# Shaping a minibinder for ribosomal protein uL29

The target is large ribosomal subunit protein uL29 from Chlamydia trachomatis serovar L2.

Target sequence: MGAKKNLLAELREKSSEELDEFIRDNKKALFALRAEAALQNKVVKTHQFSLYKKSIARALIIKQEKKDRVHG

Starting binder sequence: GFSEETIDLLEYLMKSMGLDNGFSPRTATMMGSFFARQLRRKSAKEPDKIMNEMDAVFDGELEFDDDFIKKFN

A model of the two together, with the target as the first chain:
Amino acid sequence: MGAKKNLLAELREKSSEELDEFIRDNKKALFALRAEAALQNKVVKTHQFSLYKKSIARALIIKQEKKDRVHG
Amino acid sequence: GFSEETIDLLEYLMKSMGLDNGFSPRTATMMGSFFARQLRRKSAKEPDKIMNEMDAVFDGELEFDDDFIKKFN
């Protein structure tokens, strides 16, 4: 199995609360990277910003998918 | 559907990723607006397609240009 399929499956298995925590953790990591780059005037790898941003976007979309599929 | 707050956040994230990947500020703004429009239209129906389009553009498999936008409108 590909790593992308495993990541999406793992996100879909999370509850809404677990998705909120995942989003919060990724936002904290993103904020830390921004602060480090800005305050220390360091060159930061842009792909790390994209990885965190993609993770947040995926989690938000999956969270909405769960709300829209209300079948018990 | 998505709340307006969530759509605004996703729009910002798409713009930010566009800038991260070397797109011009104008193109990055268009990327954000395009994905926000898709989320308003397709959020309940095709979430996998939206995520696949995000990955294809930012993994360098597709160009985000007028031809791409017409294809998915």

However reasonable they seem, all structures and binding effects described here are computed, not measured.

## Side chains along the first and third helices

What happens if we change the binder's leucine 9 to tyrosine, alanine 44 to leucine and methionine 54 to arginine? This variant is predicted to destabilize the complex greatly relative to the parent sequence, meaning the best design so far. In the parent, Leu9 in the first helix touches target Leu60, while in the third helix Ala44 meets target Asp68 and Met54 meets target Lys54 and Ala57. The variant cannot be placed reliably, so repulsion between arginine and that lysine is only a possibility.

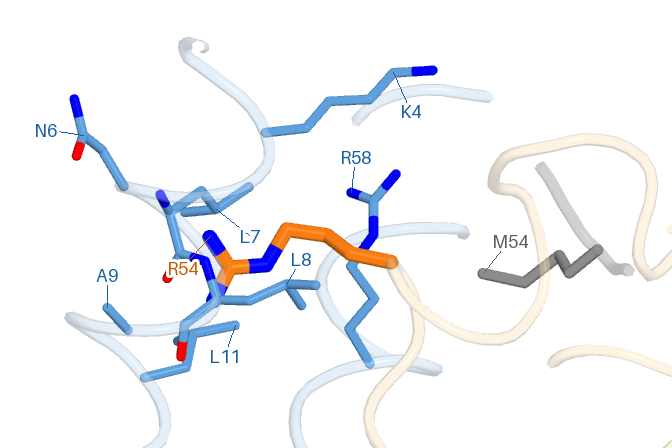
Methionine 54 to arginine, overlaid on the parent pose near target Lys4, Leu8 and Arg58, with the old side chain gray, the new orange and target residues blue. Throughout, dashed lines are the polar contacts of just the one model drawn; the text follows the consensus of the predictions, so the two can differ.

How about leucine 9 to alanine, methionine 54 to isoleucine and aspartate 59 to asparagine? Together they are predicted to destabilize the complex. The new contacts are uncertain, but alanine offers target Leu60 less surface, and asparagine lacks the charge that pairs Asp59 with target Lys4 and Lys54.

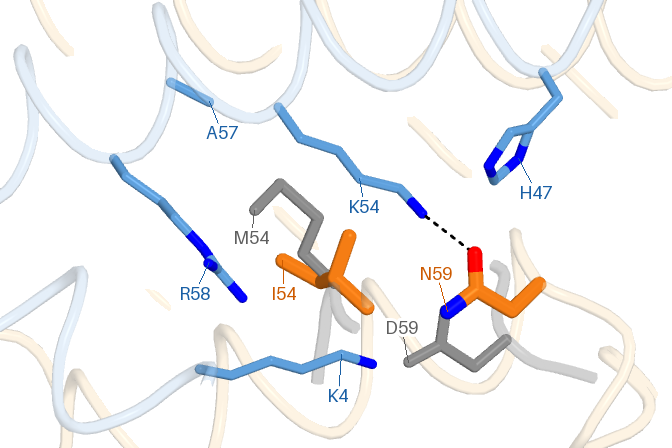
Aspartate 59 to asparagine and methionine 54 to isoleucine, near target Lys4, Lys54 and Ala57.

What follows from leucine 10 to valine, alanine 44 to leucine and aspartate 48 to arginine? The prediction is a less stable complex, with no dependable geometry. Valine may fall short of target Ala57 and Leu60, which Leu10 reaches, and arginine may repel target Arg12, the salt-bridge partner of Asp48.

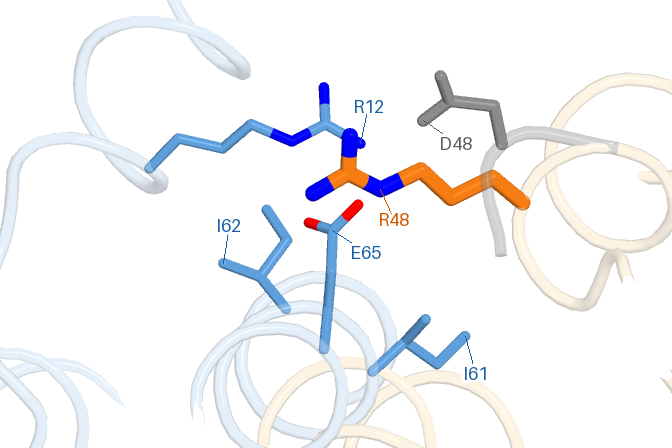
Aspartate 48 to arginine, overlaid on the parent pose near target Arg12 and Glu65.

What does aspartate 20 to glutamine do alone? This first-helix substitution is predicted to destabilize the complex. Asp20 forms a salt bridge with target Lys53, and although glutamine's placement is unresolved, losing the charge is a likely cause.

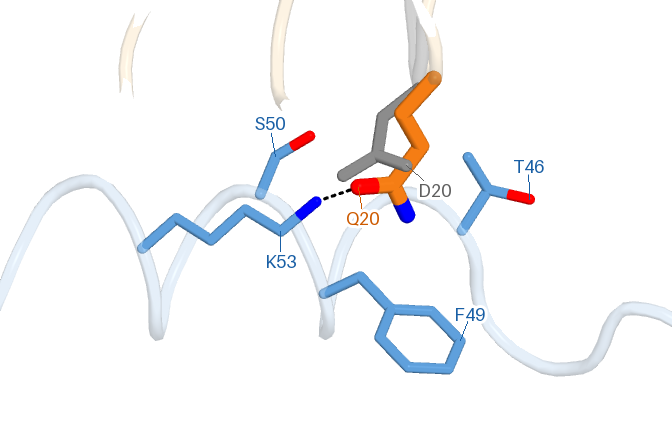
Aspartate 20 to glutamine, beside target Ser50 and Lys53.

How does leucine 10 to methionine combine with methionine 54 to glutamate? The pair is predicted to destabilize the complex severely. Both original residues rest against target Ala57, a nonpolar spot that may suit glutamate poorly. With no trustworthy structure and both changed at once, we cannot assign blame.

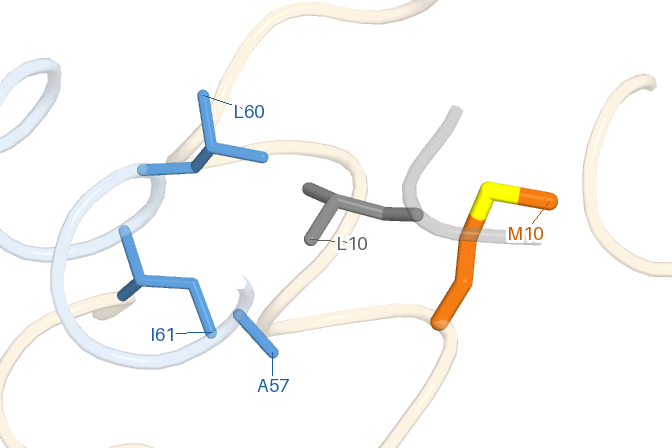
Leucine 10 to methionine, overlaid on the parent pose near target Ala57, Leu60 and Ile61.

And aspartate 55 to lysine, in the third helix? Strong destabilization is predicted. Asp55 pairs with target Arg58, so lysine probably turns attraction into repulsion, though its actual position is uncertain.

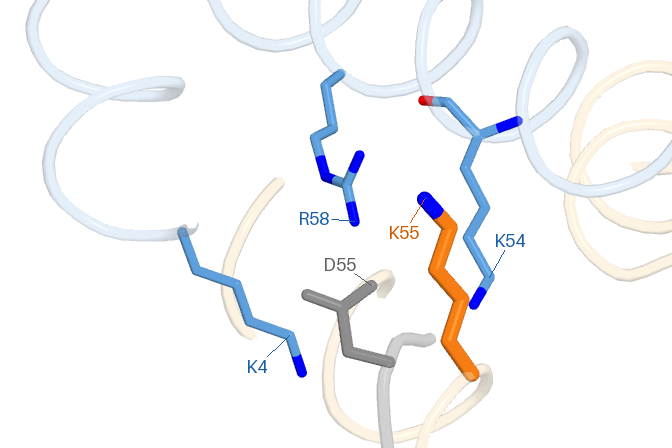
Aspartate 55 to lysine, overlaid on the parent pose near target Lys4, Lys54 and Arg58.

Where do leucine 9 to serine, leucine 13 to isoleucine and aspartate 55 to asparagine take us? They are predicted to destabilize the complex, and no clear binding arrangement emerges. The variant may lose packing against target Leu60, disturb the fit of position 13 against target Lys53, Ile56 and Ala57, or miss the attraction to target Arg58.

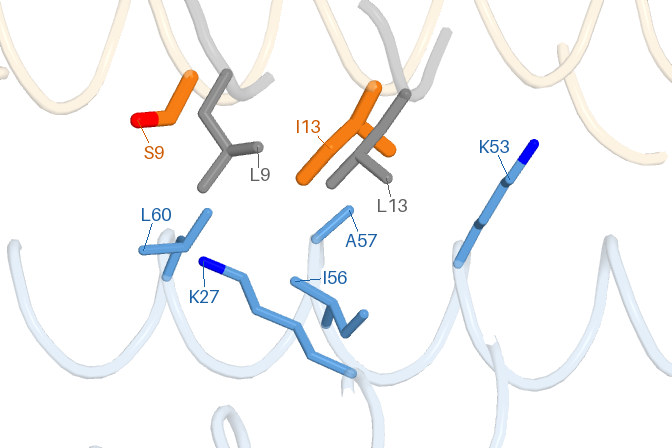
Leucine 13 to isoleucine and leucine 9 to serine, near target Lys53, Ile56 and Leu60.

## The amino-terminal loop and first helix

What would you expect from phenylalanine 2 to valine, in the opening loop? It is predicted to destabilize the complex, so the starting design remains the parent sequence. The ring lies against target Ile61 and Gln64. Valine presumably covers less of that surface, although the model cannot place it with confidence.

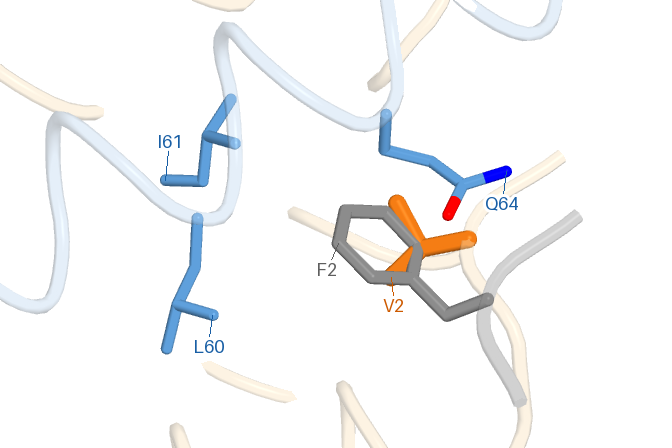
Phenylalanine 2 to valine, beside target Ile61 and Gln64.

What about leucine 9 to glutamate with leucine 13 to phenylalanine? This variant is predicted to stabilize the complex and becomes the parent sequence. Glu9 still touches target Leu60 and adds a salt bridge to target Lys27, while Phe13 retains target Lys53 and Ile56 but loses Ala57.

Elsewhere, the backbone of binder Gly1 gains a hydrogen bond to target Asp68, and the third helix repacks, with Pro47 trading target Glu65 for Ile61. Glutamate's combination of a carbon stem and a charged tip could explain the gain, but neither substitution is tested alone.

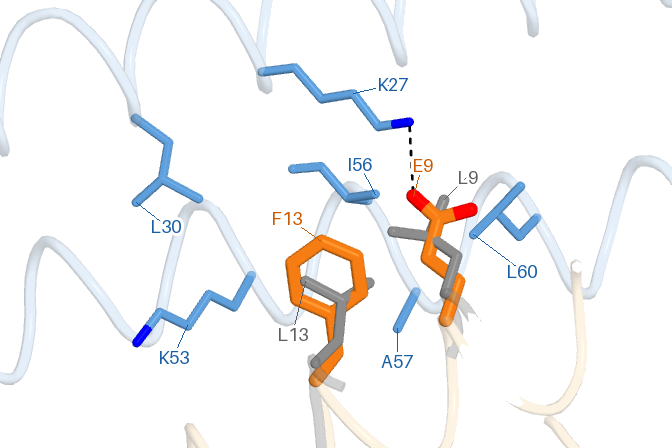
Leucine 13 to phenylalanine and leucine 9 to glutamate, near target Lys27, Lys53, Ile56 and Leu60.

## The third helix and the target's arginines

How does aspartate 48 to serine fare? Predicted stability is essentially unchanged, and the parent sequence stays. Asp48 bridges to target Arg12 but sits near the like charge of target Glu65, whereas serine hydrogen bonds to both. Lost attraction and relieved repulsion may cancel, and new contacts from binder Asp55 and Asp59 to target Lys4 bring no evident benefit.

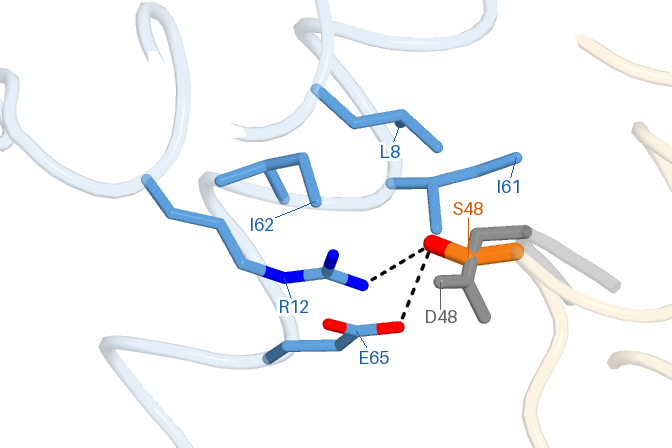
Aspartate 48 to serine, near target Arg12 and Glu65.

What if aspartate 48 to serine comes with phenylalanine 13 to leucine and asparagine 52 to aspartate? The combination is predicted to stabilize the complex, and all three carry forward. Leu13 regains target Ala57, Ser48 again bonds to target Arg12 and Glu65, and Asp52 turns a hydrogen bond with target Arg58 into a salt bridge. Since serine alone makes little difference, the gain plausibly involves one or both of the others.

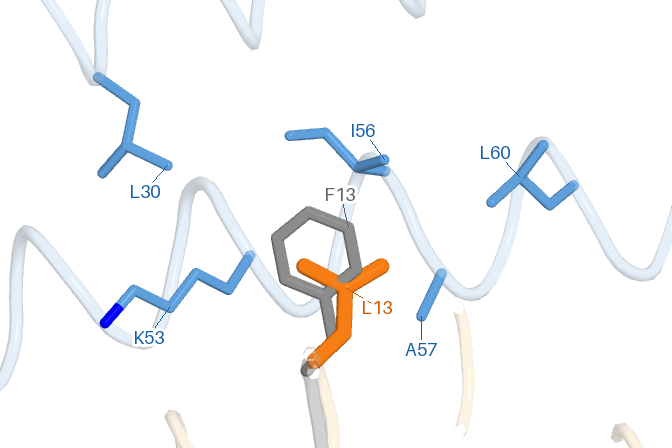
Phenylalanine 13 to leucine, beside target Lys53, Ile56 and Ala57.

What comes of proline 47 to isoleucine? It is predicted to stabilize the complex and joins the parent sequence. Both residues touch target Ile61, but their surroundings differ: binder Ala44 gains target Gln64 and Glu65, and Met51 exchanges target Ala57 for Lys54. Hydrogen bonds from Gly1 to target Asp68 and from Ser48 to target Glu65 disappear. Isoleucine may offer a better nonpolar fit or a more regular helix, which these contacts cannot distinguish.

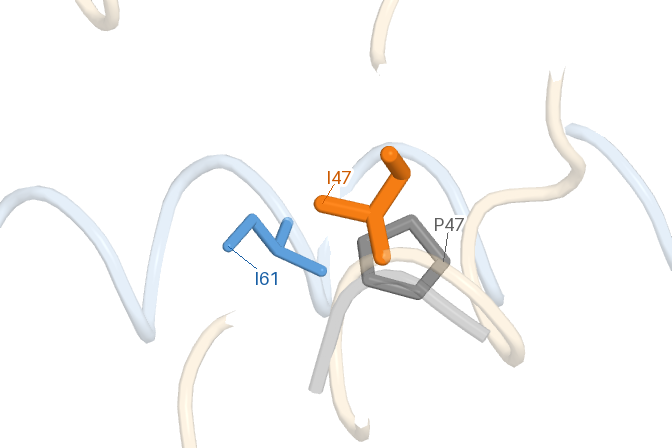
Proline 47 to isoleucine, beside target Ile61.

## The central patch and its rim

How does the complex respond to tyrosine 12 to tryptophan with aspartate 55 to glutamate? Its predicted stability stays about level, and neither is kept. Tyr12 only grazes target Arg34, and tryptophan finds no lasting partner. Glu55 preserves the salt bridge to target Arg58 and bridges to Lys4 in place of Lys54, suggesting that charge matters more than length here.

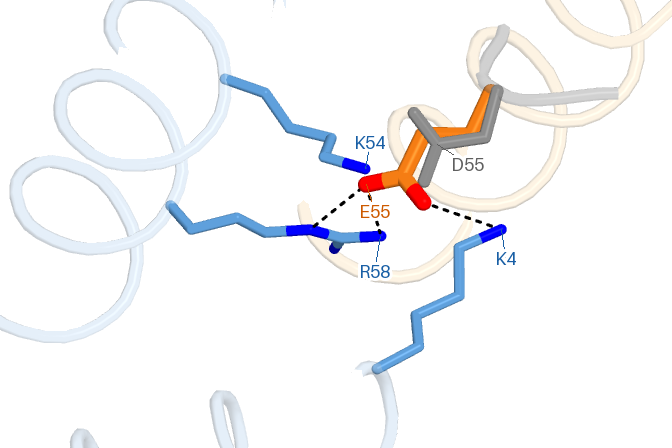
Aspartate 55 to glutamate, among target Lys4, Lys54 and Arg58.

What do asparagine 21 to histidine and methionine 51 to tryptophan bring? They are predicted to destabilize the complex. Asn21 hydrogen bonds to target Ser50, which histidine merely brushes. Trp51 keeps methionine's partners and adds target Ala57, but binder Asp20 loses target Ser50, and Ser48 loses target Arg12. Extra bulk may displace these polar contacts.

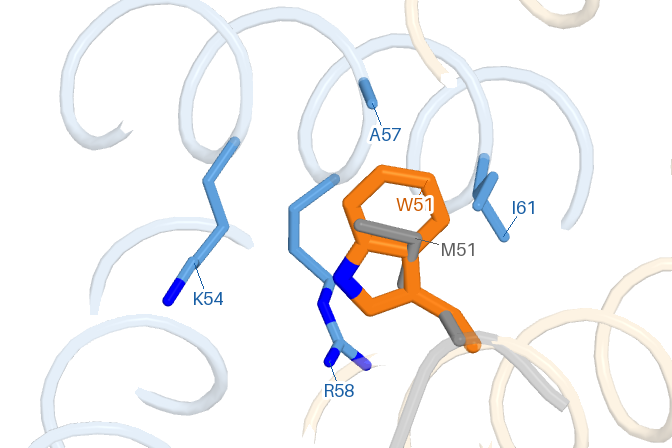
Methionine 51 to tryptophan, near target Lys54, Ala57, Arg58 and Ile61.

And glutamate 9 to tryptophan with glutamate 61 to phenylalanine? A large destabilization is predicted. Trp9 leans on target Lys27 without the salt bridge or the contact with target Leu60, and binder Asp52 loses its bridge to target Arg58. Binder position 61, in a loop, has no persistent partner either way, which points toward position 9 without isolating it.

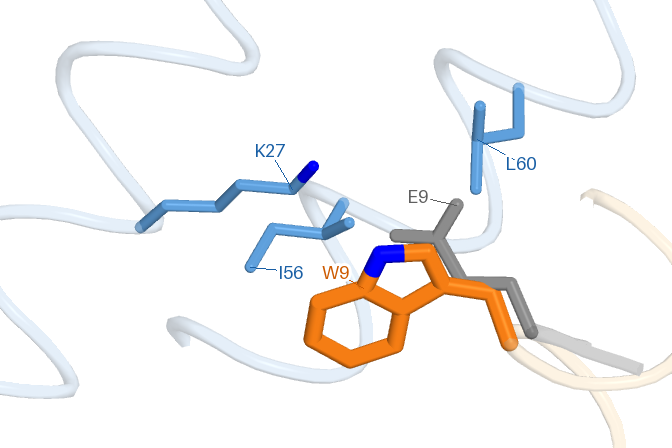
Glutamate 9 to tryptophan, near target Lys27 and Leu60.

What is the effect of leucine 10 to tyrosine with leucine 13 to isoleucine? This variant is predicted to destabilize the complex sharply. Tyr10 extends its packing to target Ile61, but Ile13 loses target Ala57. Binder Asp20 also releases target Ser50, and Ser48 releases target Arg12, so the new shapes may change how both helices sit.

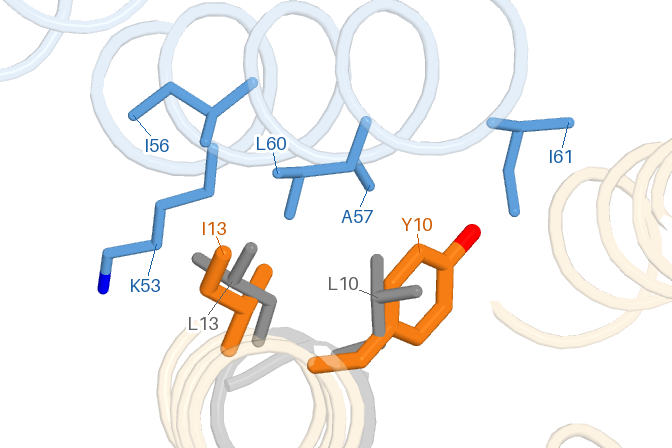
Leucine 13 to isoleucine and leucine 10 to tyrosine, near target Ile56, Ala57, Leu60 and Ile61.

## The whole interface

The best design carries leucine 9 to glutamate, proline 47 to isoleucine, aspartate 48 to serine and asparagine 52 to aspartate. It is predicted to form a far more stable complex than the start, with a confidently modelled interface.

Final binder sequence: GFSEETIDELEYLMKSMGLDNGFSPRTATMMGSFFARQLRRKSAKEISKIMDEMDAVFDGELEFDDDFIKKFN

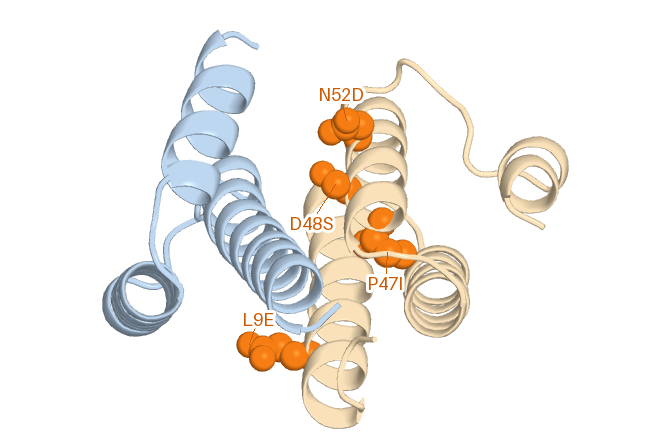
The final complex, with the target pale blue, the binder pale orange and side chains that differ from the start as orange spheres.

The predictions favor nonpolar coverage of target Ile56, Ala57, Leu60 and Ile61, supplied by binder Phe2, Leu10, Leu13, Ile47 and Met51. Around that patch they favor acidic binder residues facing the target's positive charges: Glu9 at Lys27, Asp20 at Lys53, Asp52 at Arg58, and either acid at position 55, also at Arg58. Small polar residues fit at binder positions 21 and 48, hydrogen bonding to target Ser50 and Arg12.

They disfavor shrinking binder Phe2, neutralizing Asp20 or reversing the charge of Asp55. On the less direct evidence of combined substitutions, they also discourage large aromatics at positions 9, 10 and 51, isoleucine at 13, and charged residues at 54.